Client: The target is a dinitrogenase iron-molybdenum cofactor biosynthesis domain-containing protein from Bradyrhizobium.

Target sequence: MKIDSTTFGTITIDGKTYEHDVVVRLSGEIVKRKKKLSKKLHGTSHVLSEDEARFLFERGCDQVVIGSGQMGNVHLSPEAEAYFERKGCEVLLKPTPEAIQMFNRSRARRIGLFHVTC

Starting nanobody: QVQLVESGGGLVQAGGSLRLSCAASGFTFSKNSMWWYRQAPGKEREWVAAITRSGGRTWYADSVKGRFTISRDNAKNTVYLQMNSLKPEDTAVYYCNVIVELPGDGAGYYWGQGTQVTVSA

Structure prediction before any mutation:
């Protein structure tokens, strides 16, 4: 599977364009980001919560690639970072245009979360 | 305008206690989680504790678990850090932090000026 491109507000994956934040599972399945898991705890989806990290994590994951938006405004909370560390899962967090390149180049068993606006 | 003002730092002997306060203004305090960080001389800033907007959940760095307690009083727009069984390695400037959602799908990241904690042997 290949992440083809991103524009402000969109991401195109295997020729299909999504107009919302997406999660790419280990299987390659594309699902919608669960922003509520962060908004409920912290009052904003710009800080990725431990609960959202638990939703993202899959057993056997070596790497999570996070596209933080076109302007890089999404951050991983320190408690969510600690969660991935305990699971042995490396976090790669970059602005979304860079993150999709990293995701495509990676040979690891990886998941992706891609914020497509700011 | 978002402002965070830490207080309560000082000099204390090892084994002692201090309570830090962070007074917040310029945003809706009860809608936002709060974090404490610290920075020792020559080291990078490190996370200490976090508390949800309601106060219903808390998290701690391993180095402070069982010794430090984060709490909040939403009526007073204040977050606290109770520090017990202090060690010399807890010597640092302590900062509170908030992340506020801004118009246009943006985020504002705000820090206080910090308060010095010095723990003598």
């Amino acid at each position: 599977m290949k992440i083809d491109s991103t524009t402000f507000g969109t991401i195109t994956i295997d020729g299909k364009t999504y107009e919302h934040d997406v999660v790419v599972r280990l299987s390659g399945e594309i699902v919608k980001r669960k922003k509520k898991l962060s908004k409920k705890l912290h009052g904003t989806s710009h800080v990725l919560s431990e609960d959202e990290a638990r939703f993202l994590f899959e057993r056997g994951c070596d790497q999570v690639v996070i596209g933080s938006g076109q302007m890089g405004n999404v951050h991983l909370s320190p408690e969510a970072e600690a969660y991935f560390e305990r699971k042995g899962c490396e976090v790669l967090l970059k602005p979304t245009p860079e993150a999709i390149q990293m995701f495509n180049r990676s040979r690891a068993r990886r998941i992706g979360l891609f914020h497509v606006t700011c | 305008q978002v402002q965070l003002v830490e207080s309560g730092g000082g000099l204390v002997q090892a084994g002692g206690s201090l309570r830090l306060s962070c007074a917040a203004s310029g945003f809706t305090f009860s809608k936002n989680s709060m974090w404490w960080y610290r920075q020792a001389p020559g080291k990078e800033r490190e996370w200490v504790a976090a508390i949800t907007r309601s106060g219903g959940r808390t998290w701690y760095a391993d180095s402070v678990k069982g010794r430090f307690t984060i709490s909040r009083d939403n009526a007073k727009n204040t977050v606290y850090l109770q520090m017990n069984s202090l060690k010399p390695e807890d010597t640092a400037v302590y900062y509170c932090n908030v992340i506020v959602e801004l118009p246009g799908d943006g985020a504002g990241y705000y820090w206080g000026q910090g308060t010095q904690v010095t723990v003598s042997a």

Consultant: Every structure and binding outcome here comes from computation, not experiment.

Client: What does Trp35→Ser do in the nanobody's CDR1, numbering sequentially along each chain?

Consultant: Predicted affinity falls sharply. Trp35 rests against the target's His42, Val47 and Pro78 and hydrogen-bonds to Glu79. With serine, no reliable binding pose emerges, probably because so small a side chain cannot span that patch.

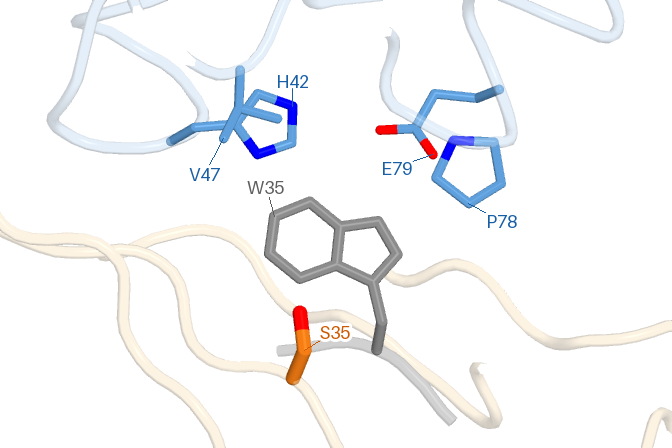
Trp35→Ser beside target His42, Val47, Pro78 and Glu79, with the old side chain gray, the new one orange and target residues blue. Only one of the repeated predictions is pictured each time, with dashes for its possible hydrogen bonds; the text goes by what most predictions agree on, which may be fewer bonds.

Client: And Trp59→Gly in CDR2?

Consultant: This is a far poorer predicted binder. Trp59 lies against the target's helical residues Leu41, His42 and Glu79, and hydrogen-bonds to Glu50. Glycine offers no side chain in return, and the complex cannot be placed with confidence.

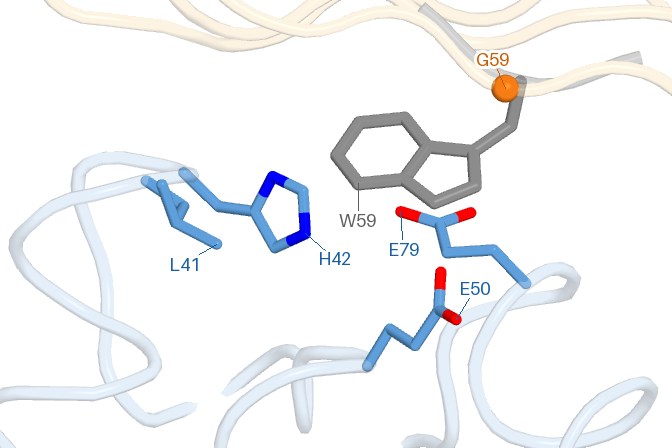
Trp59→Gly with target Leu41, His42, Glu50 and Glu79.

Client: What about Trp35→Thr?

Consultant: It ranks far lower, with no dependable pose. Threonine has a methyl group more than serine, but apparently still lacks the reach and flat surface that tryptophan presents to the target.

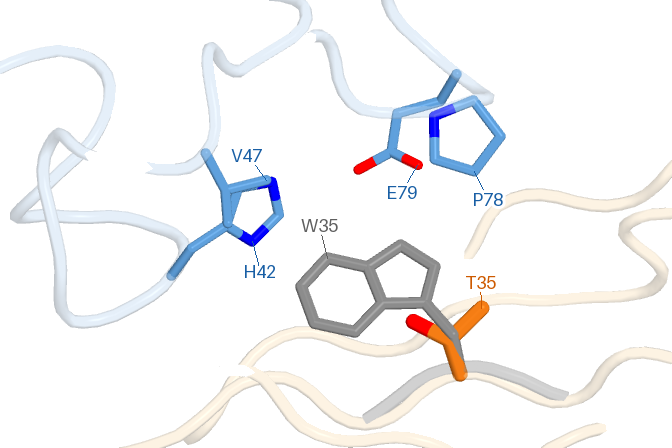
Trp35→Thr, overlaid on the parent's pose, with target His42, Val47, Pro78 and Glu79.

Client: How does Ser33→Leu in CDR1 fare with Tyr109→Arg in CDR3?

Consultant: Predicted affinity falls steeply. Ser33 hydrogen-bonds to the target's His42 and the backbone of Leu41, while Tyr109 leans on His75. Leucine has no hydroxyl and arginine adds a charge. Either could explain why the pose becomes uncertain.

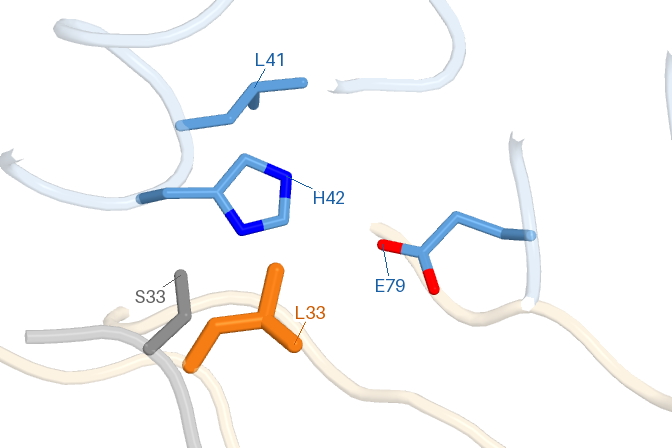
Ser33→Leu with target Leu41, His42 and Glu79.

Client: What happens with Glu101→Gln and Asp105→Glu, both in CDR3?

Consultant: The mutant ranks lower. Glu101 touches the target loop at Thr44 and His46, hydrogen-bonding to Thr44; glutamine has only a bond to His46. Asp105 bonds to His46 and Thr117 and touches Cys118, whereas the longer glutamate finds no stable partner. Length as well as charge may matter here.

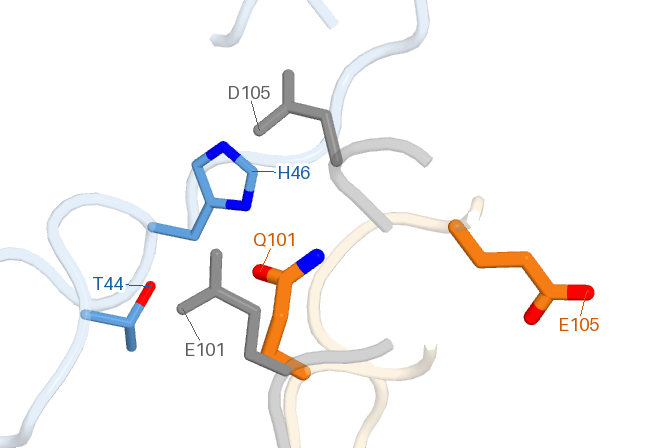
Glu101→Gln and Asp105→Glu, with the parent overlaid on the new pose, near target Thr44 and His46.

Client: And Asn32→Asp in CDR1 with Glu101→Arg?

Consultant: That makes a much poorer predicted binder. Asn32 only grazes the target's His42, and aspartate holds no lasting contact. Arg101 merely brushes Thr44, and the binder's Asp105 loses a hydrogen bond to His46. Reversing the charge at 101 plausibly unsettles CDR3, though Asp32 may contribute.

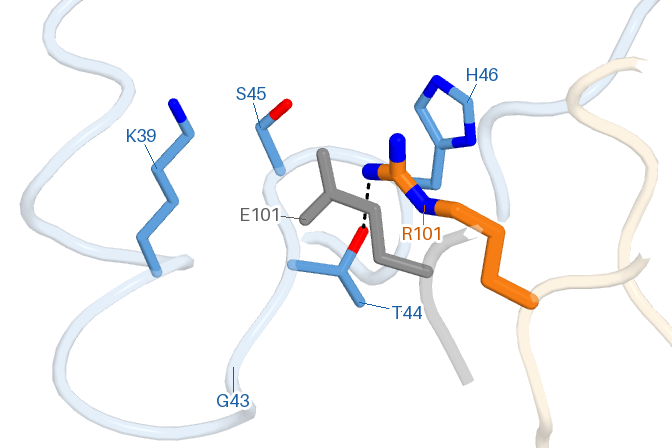
Glu101→Arg with target Lys39, Gly43, Thr44, Ser45 and His46.

Client: What does Ser33→Glu do?

Consultant: Alone, it sends predicted affinity far down and leaves no credible pose. Serine fits closely against the target's Leu41 and His42. Glutamate can accept hydrogen bonds, but is probably too large for the space, and the nearby target Glu79 could repel it.

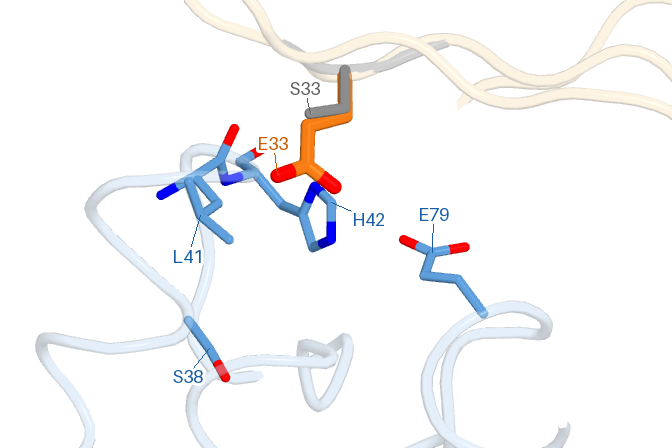
Ser33→Glu, overlaid on the parent's pose, with target Ser38, Leu41, His42 and Glu79.

Client: How about Ser33→Leu with Asp105→Tyr?

Consultant: This pair ranks far below the parent, with its pose unresolved. Serine's bonds are sacrificed, and a bulky ring replaces the carboxylate beside the target's His46 and Thr117. Leu33 is common to both mutants that carry such a pairing, making it a suspect, but Tyr105 is not cleared.

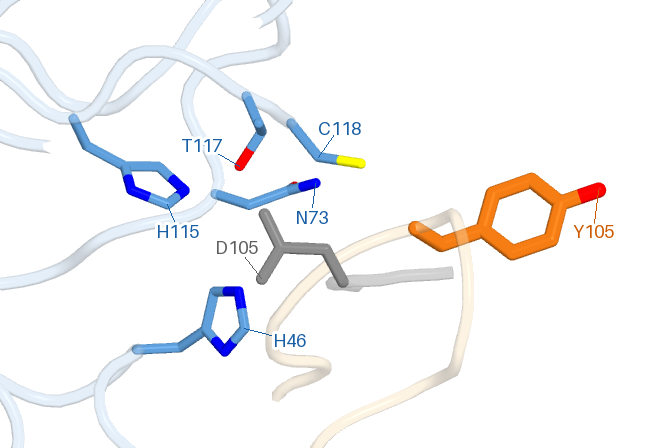
Asp105→Tyr, overlaid on the parent's pose, with target His46, Asn73, His115, Thr117 and Cys118.

Client: And Arg57→Ser with Trp59→Phe, in CDR2?

Consultant: Predicted affinity falls. Arg57 forms salt bridges with the target's Glu50 and Asp51 and touches Leu41; serine keeps none of this. Phe59 meets Glu50 and Glu79, but gives up the hydrogen bond and the packing on Leu41 and His42. A pose survives, unlike with Gly59, suggesting that a ring does part of tryptophan's job.

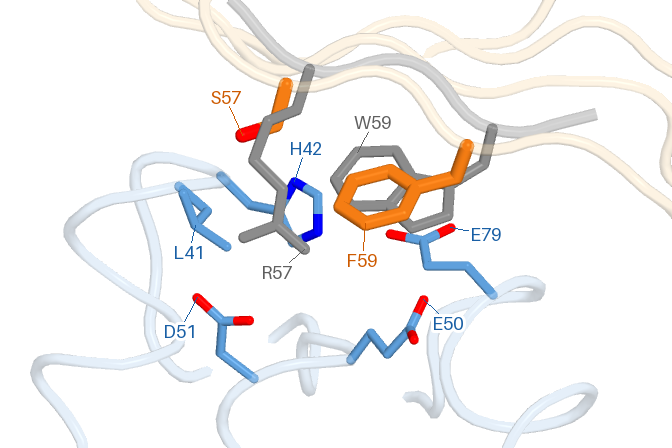
Arg57→Ser and Trp59→Phe with target Leu41, His42, Glu50, Asp51 and Glu79.

Client: What of Ala50→Val in CDR2 with Gly106→Met in CDR3?

Consultant: It is a better predicted binder and becomes the parent. Valine presses on the target's Glu79, which alanine hardly reaches. Gly106 skims His46 and Asn73, whereas methionine's flexible, nonpolar chain settles against Cys118.

The binder's Glu101 and Tyr109 gain hydrogen bonds to His46, and Arg53 meets Leu41. However, Arg57 loses its salt bridge to Glu50, Trp59 its packing on His42, and Glu101 its packing on His46. The added nonpolar contact may outweigh these losses.

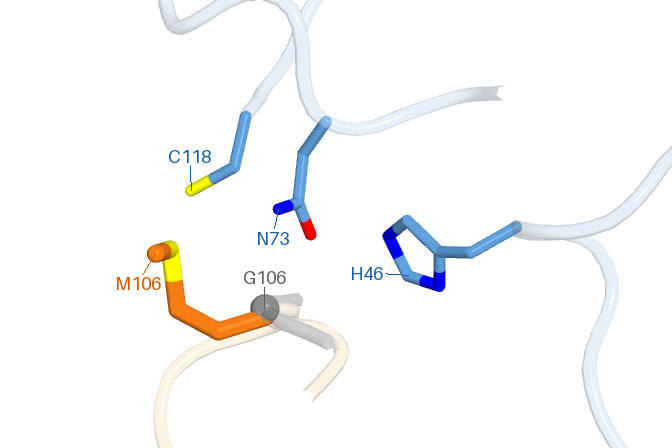
Gly106→Met with target His46, Asn73 and Cys118.

Client: What follows from Thr52→Pro in CDR2 with Met106→Gly?

Consultant: The mutant ranks much lower. Proline touches the target's Leu41 as threonine does, while glycine gives up Cys118. The binder's Arg53 also shifts its packing from Leu41 to Gly43. Losing methionine may cost something, and proline may strain CDR2, but their shares cannot be separated.

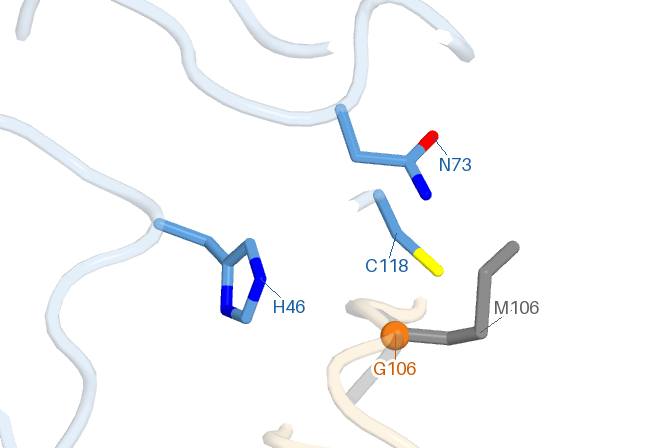
Met106→Gly with target His46, Asn73 and Cys118.

Client: And Tyr109→Gln?

Consultant: Predicted affinity rises, and this mutant takes over as the parent. Tyr109 hydrogen-bonds to the target's His75 and the backbones of His46 and Asn73. Glutamine keeps only the packing on His75, which the binder's Ile99 now also touches. The contacts do not readily explain the gain, though a slimmer side chain may let CDR3 settle better.

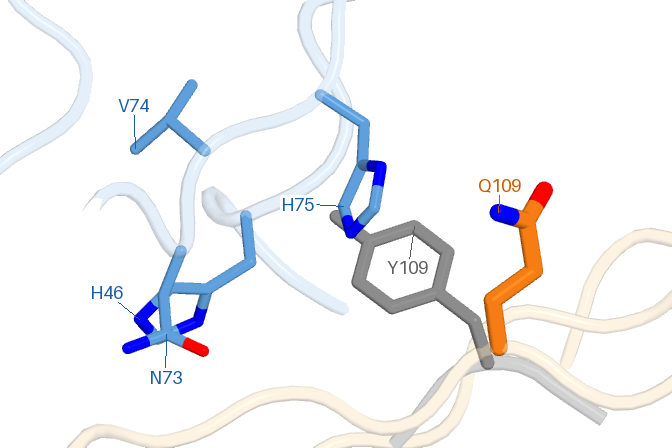
Tyr109→Gln with target His46, Asn73, Val74 and His75.

Client: How does Arg53→Phe in CDR2 do with Asp105→Asn?

Consultant: It ranks about level, so the parent stays. Position 53 trades hydrogen bonds to the backbone of the target's Lys40 and Leu41 for a ring spread over Leu41, His42 and Gly43. Asn105 loses aspartate's bonds to His46 and Thr117. A gain and a loss may cancel, or both changes may be neutral.

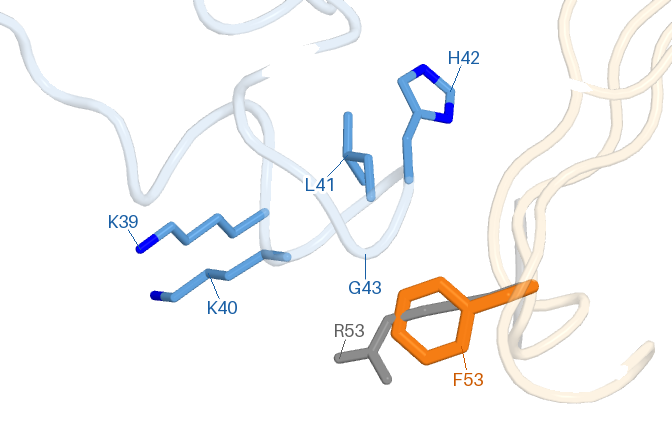
Arg53→Phe with target Lys39, Lys40, Leu41, His42 and Gly43.

Client: What about Arg53→Ser with Ile99→Asn in CDR3?

Consultant: Predicted affinity falls a long way, and no trustworthy pose remains. Serine is short for covering the target's Leu41, and asparagine puts a polar amide where isoleucine meets Val47 and His75. Either loss of packing could be responsible.

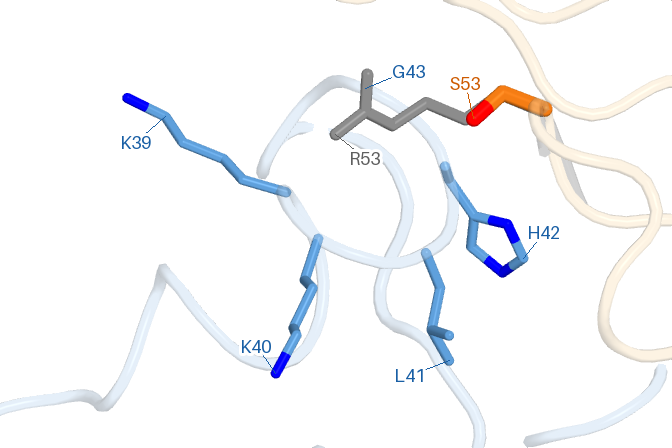
Arg53→Ser, overlaid on the parent's pose, with target Lys39, Lys40, Leu41, His42 and Gly43.

Client: And Val50→Ala with Arg53→Tyr?

Consultant: This one ranks higher and is the new parent. Tyrosine exchanges the backbone bonds for packing across the target's Leu41, His42 and Gly43, as phenylalanine does, but here Asp105 is retained. Alanine eases away from Glu79, while the binder's Arg57 regains Glu50 and Trp59 regains His42. Both the ring and the extra room at 50 may help.

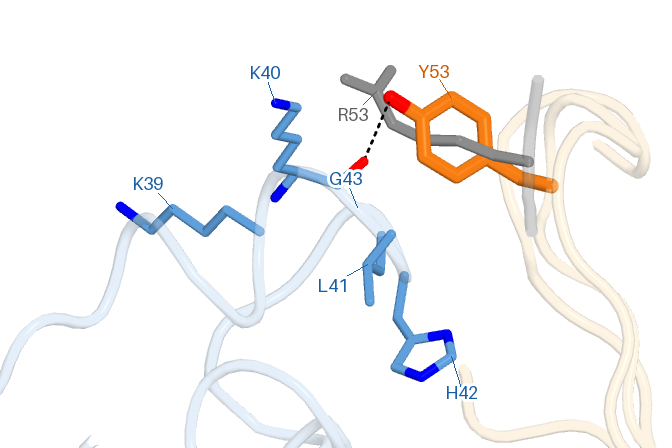
Arg53→Tyr with target Lys39, Lys40, Leu41, His42 and Gly43.

Client: What does Ser33→Ile do with Tyr53→Thr?

Consultant: The result is a far poorer predicted binder without a convincing pose. Isoleucine puts branched bulk in place of serine's hydroxyl, and threonine removes the ring. Both changes face the target's Leu41 and His42, and either might disrupt that fit.

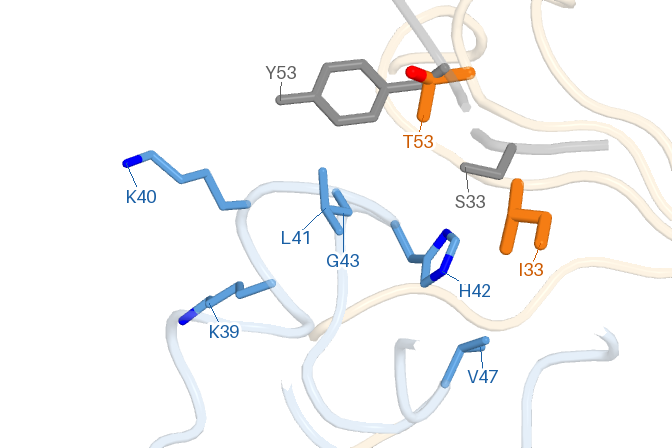
Ser33→Ile and Tyr53→Thr with target Lys39, Lys40, Leu41, His42, Gly43 and Val47.

Client: Which design is best overall?

Consultant: The one carrying Arg53→Tyr, Gly106→Met and Tyr109→Gln, with position 50 back to alanine. It ranks far above the start, with a confidently predicted interface in which Met106 reaches the target's Met71, Asn73 and Cys118.

Final sequence: QVQLVESGGGLVQAGGSLRLSCAASGFTFSKNSMWWYRQAPGKEREWVAAITYSGGRTWYADSVKGRFTISRDNAKNTVYLQMNSLKPEDTAVYYCNVIVELPGDMAGQYWGQGTQVTVSA

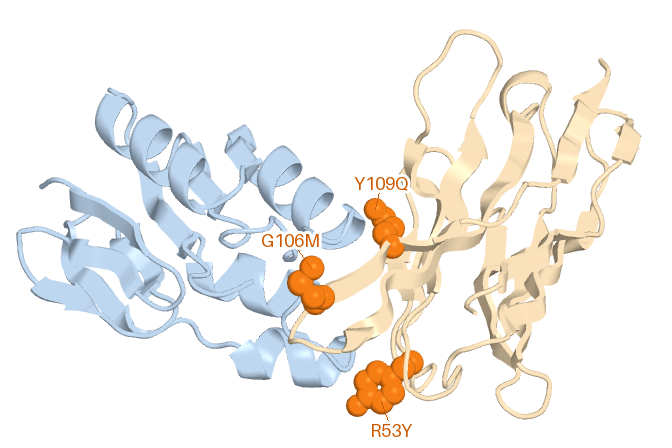
The final complex, with the target pale blue, the binder pale orange and side chains differing from the start as orange spheres.

Client: So what does this target want from a binder?

Consultant: The predictions favor tryptophans at binder positions 35 and 59, covering the target's surface around His42 and Glu79, with a small serine at 33 bonding to Leu41 and His42. The best design adds an aromatic ring at 53 and keeps Arg57 opposite the acidic Glu50 and Asp51. In CDR3, the favored pattern is nonpolar Ile99 against Val47, acidic Glu101 and Asp105 by the His46 loop, methionine at 106, and glutamine over tyrosine at 109.

They argue most directly against shrinking Trp35 or Trp59, or putting glutamate at 33. Other bulky residues at 33, small ones at 53 or 57, proline at 52, asparagine at 99 and arginine at 101 also look unfavorable, though each appears only alongside another change.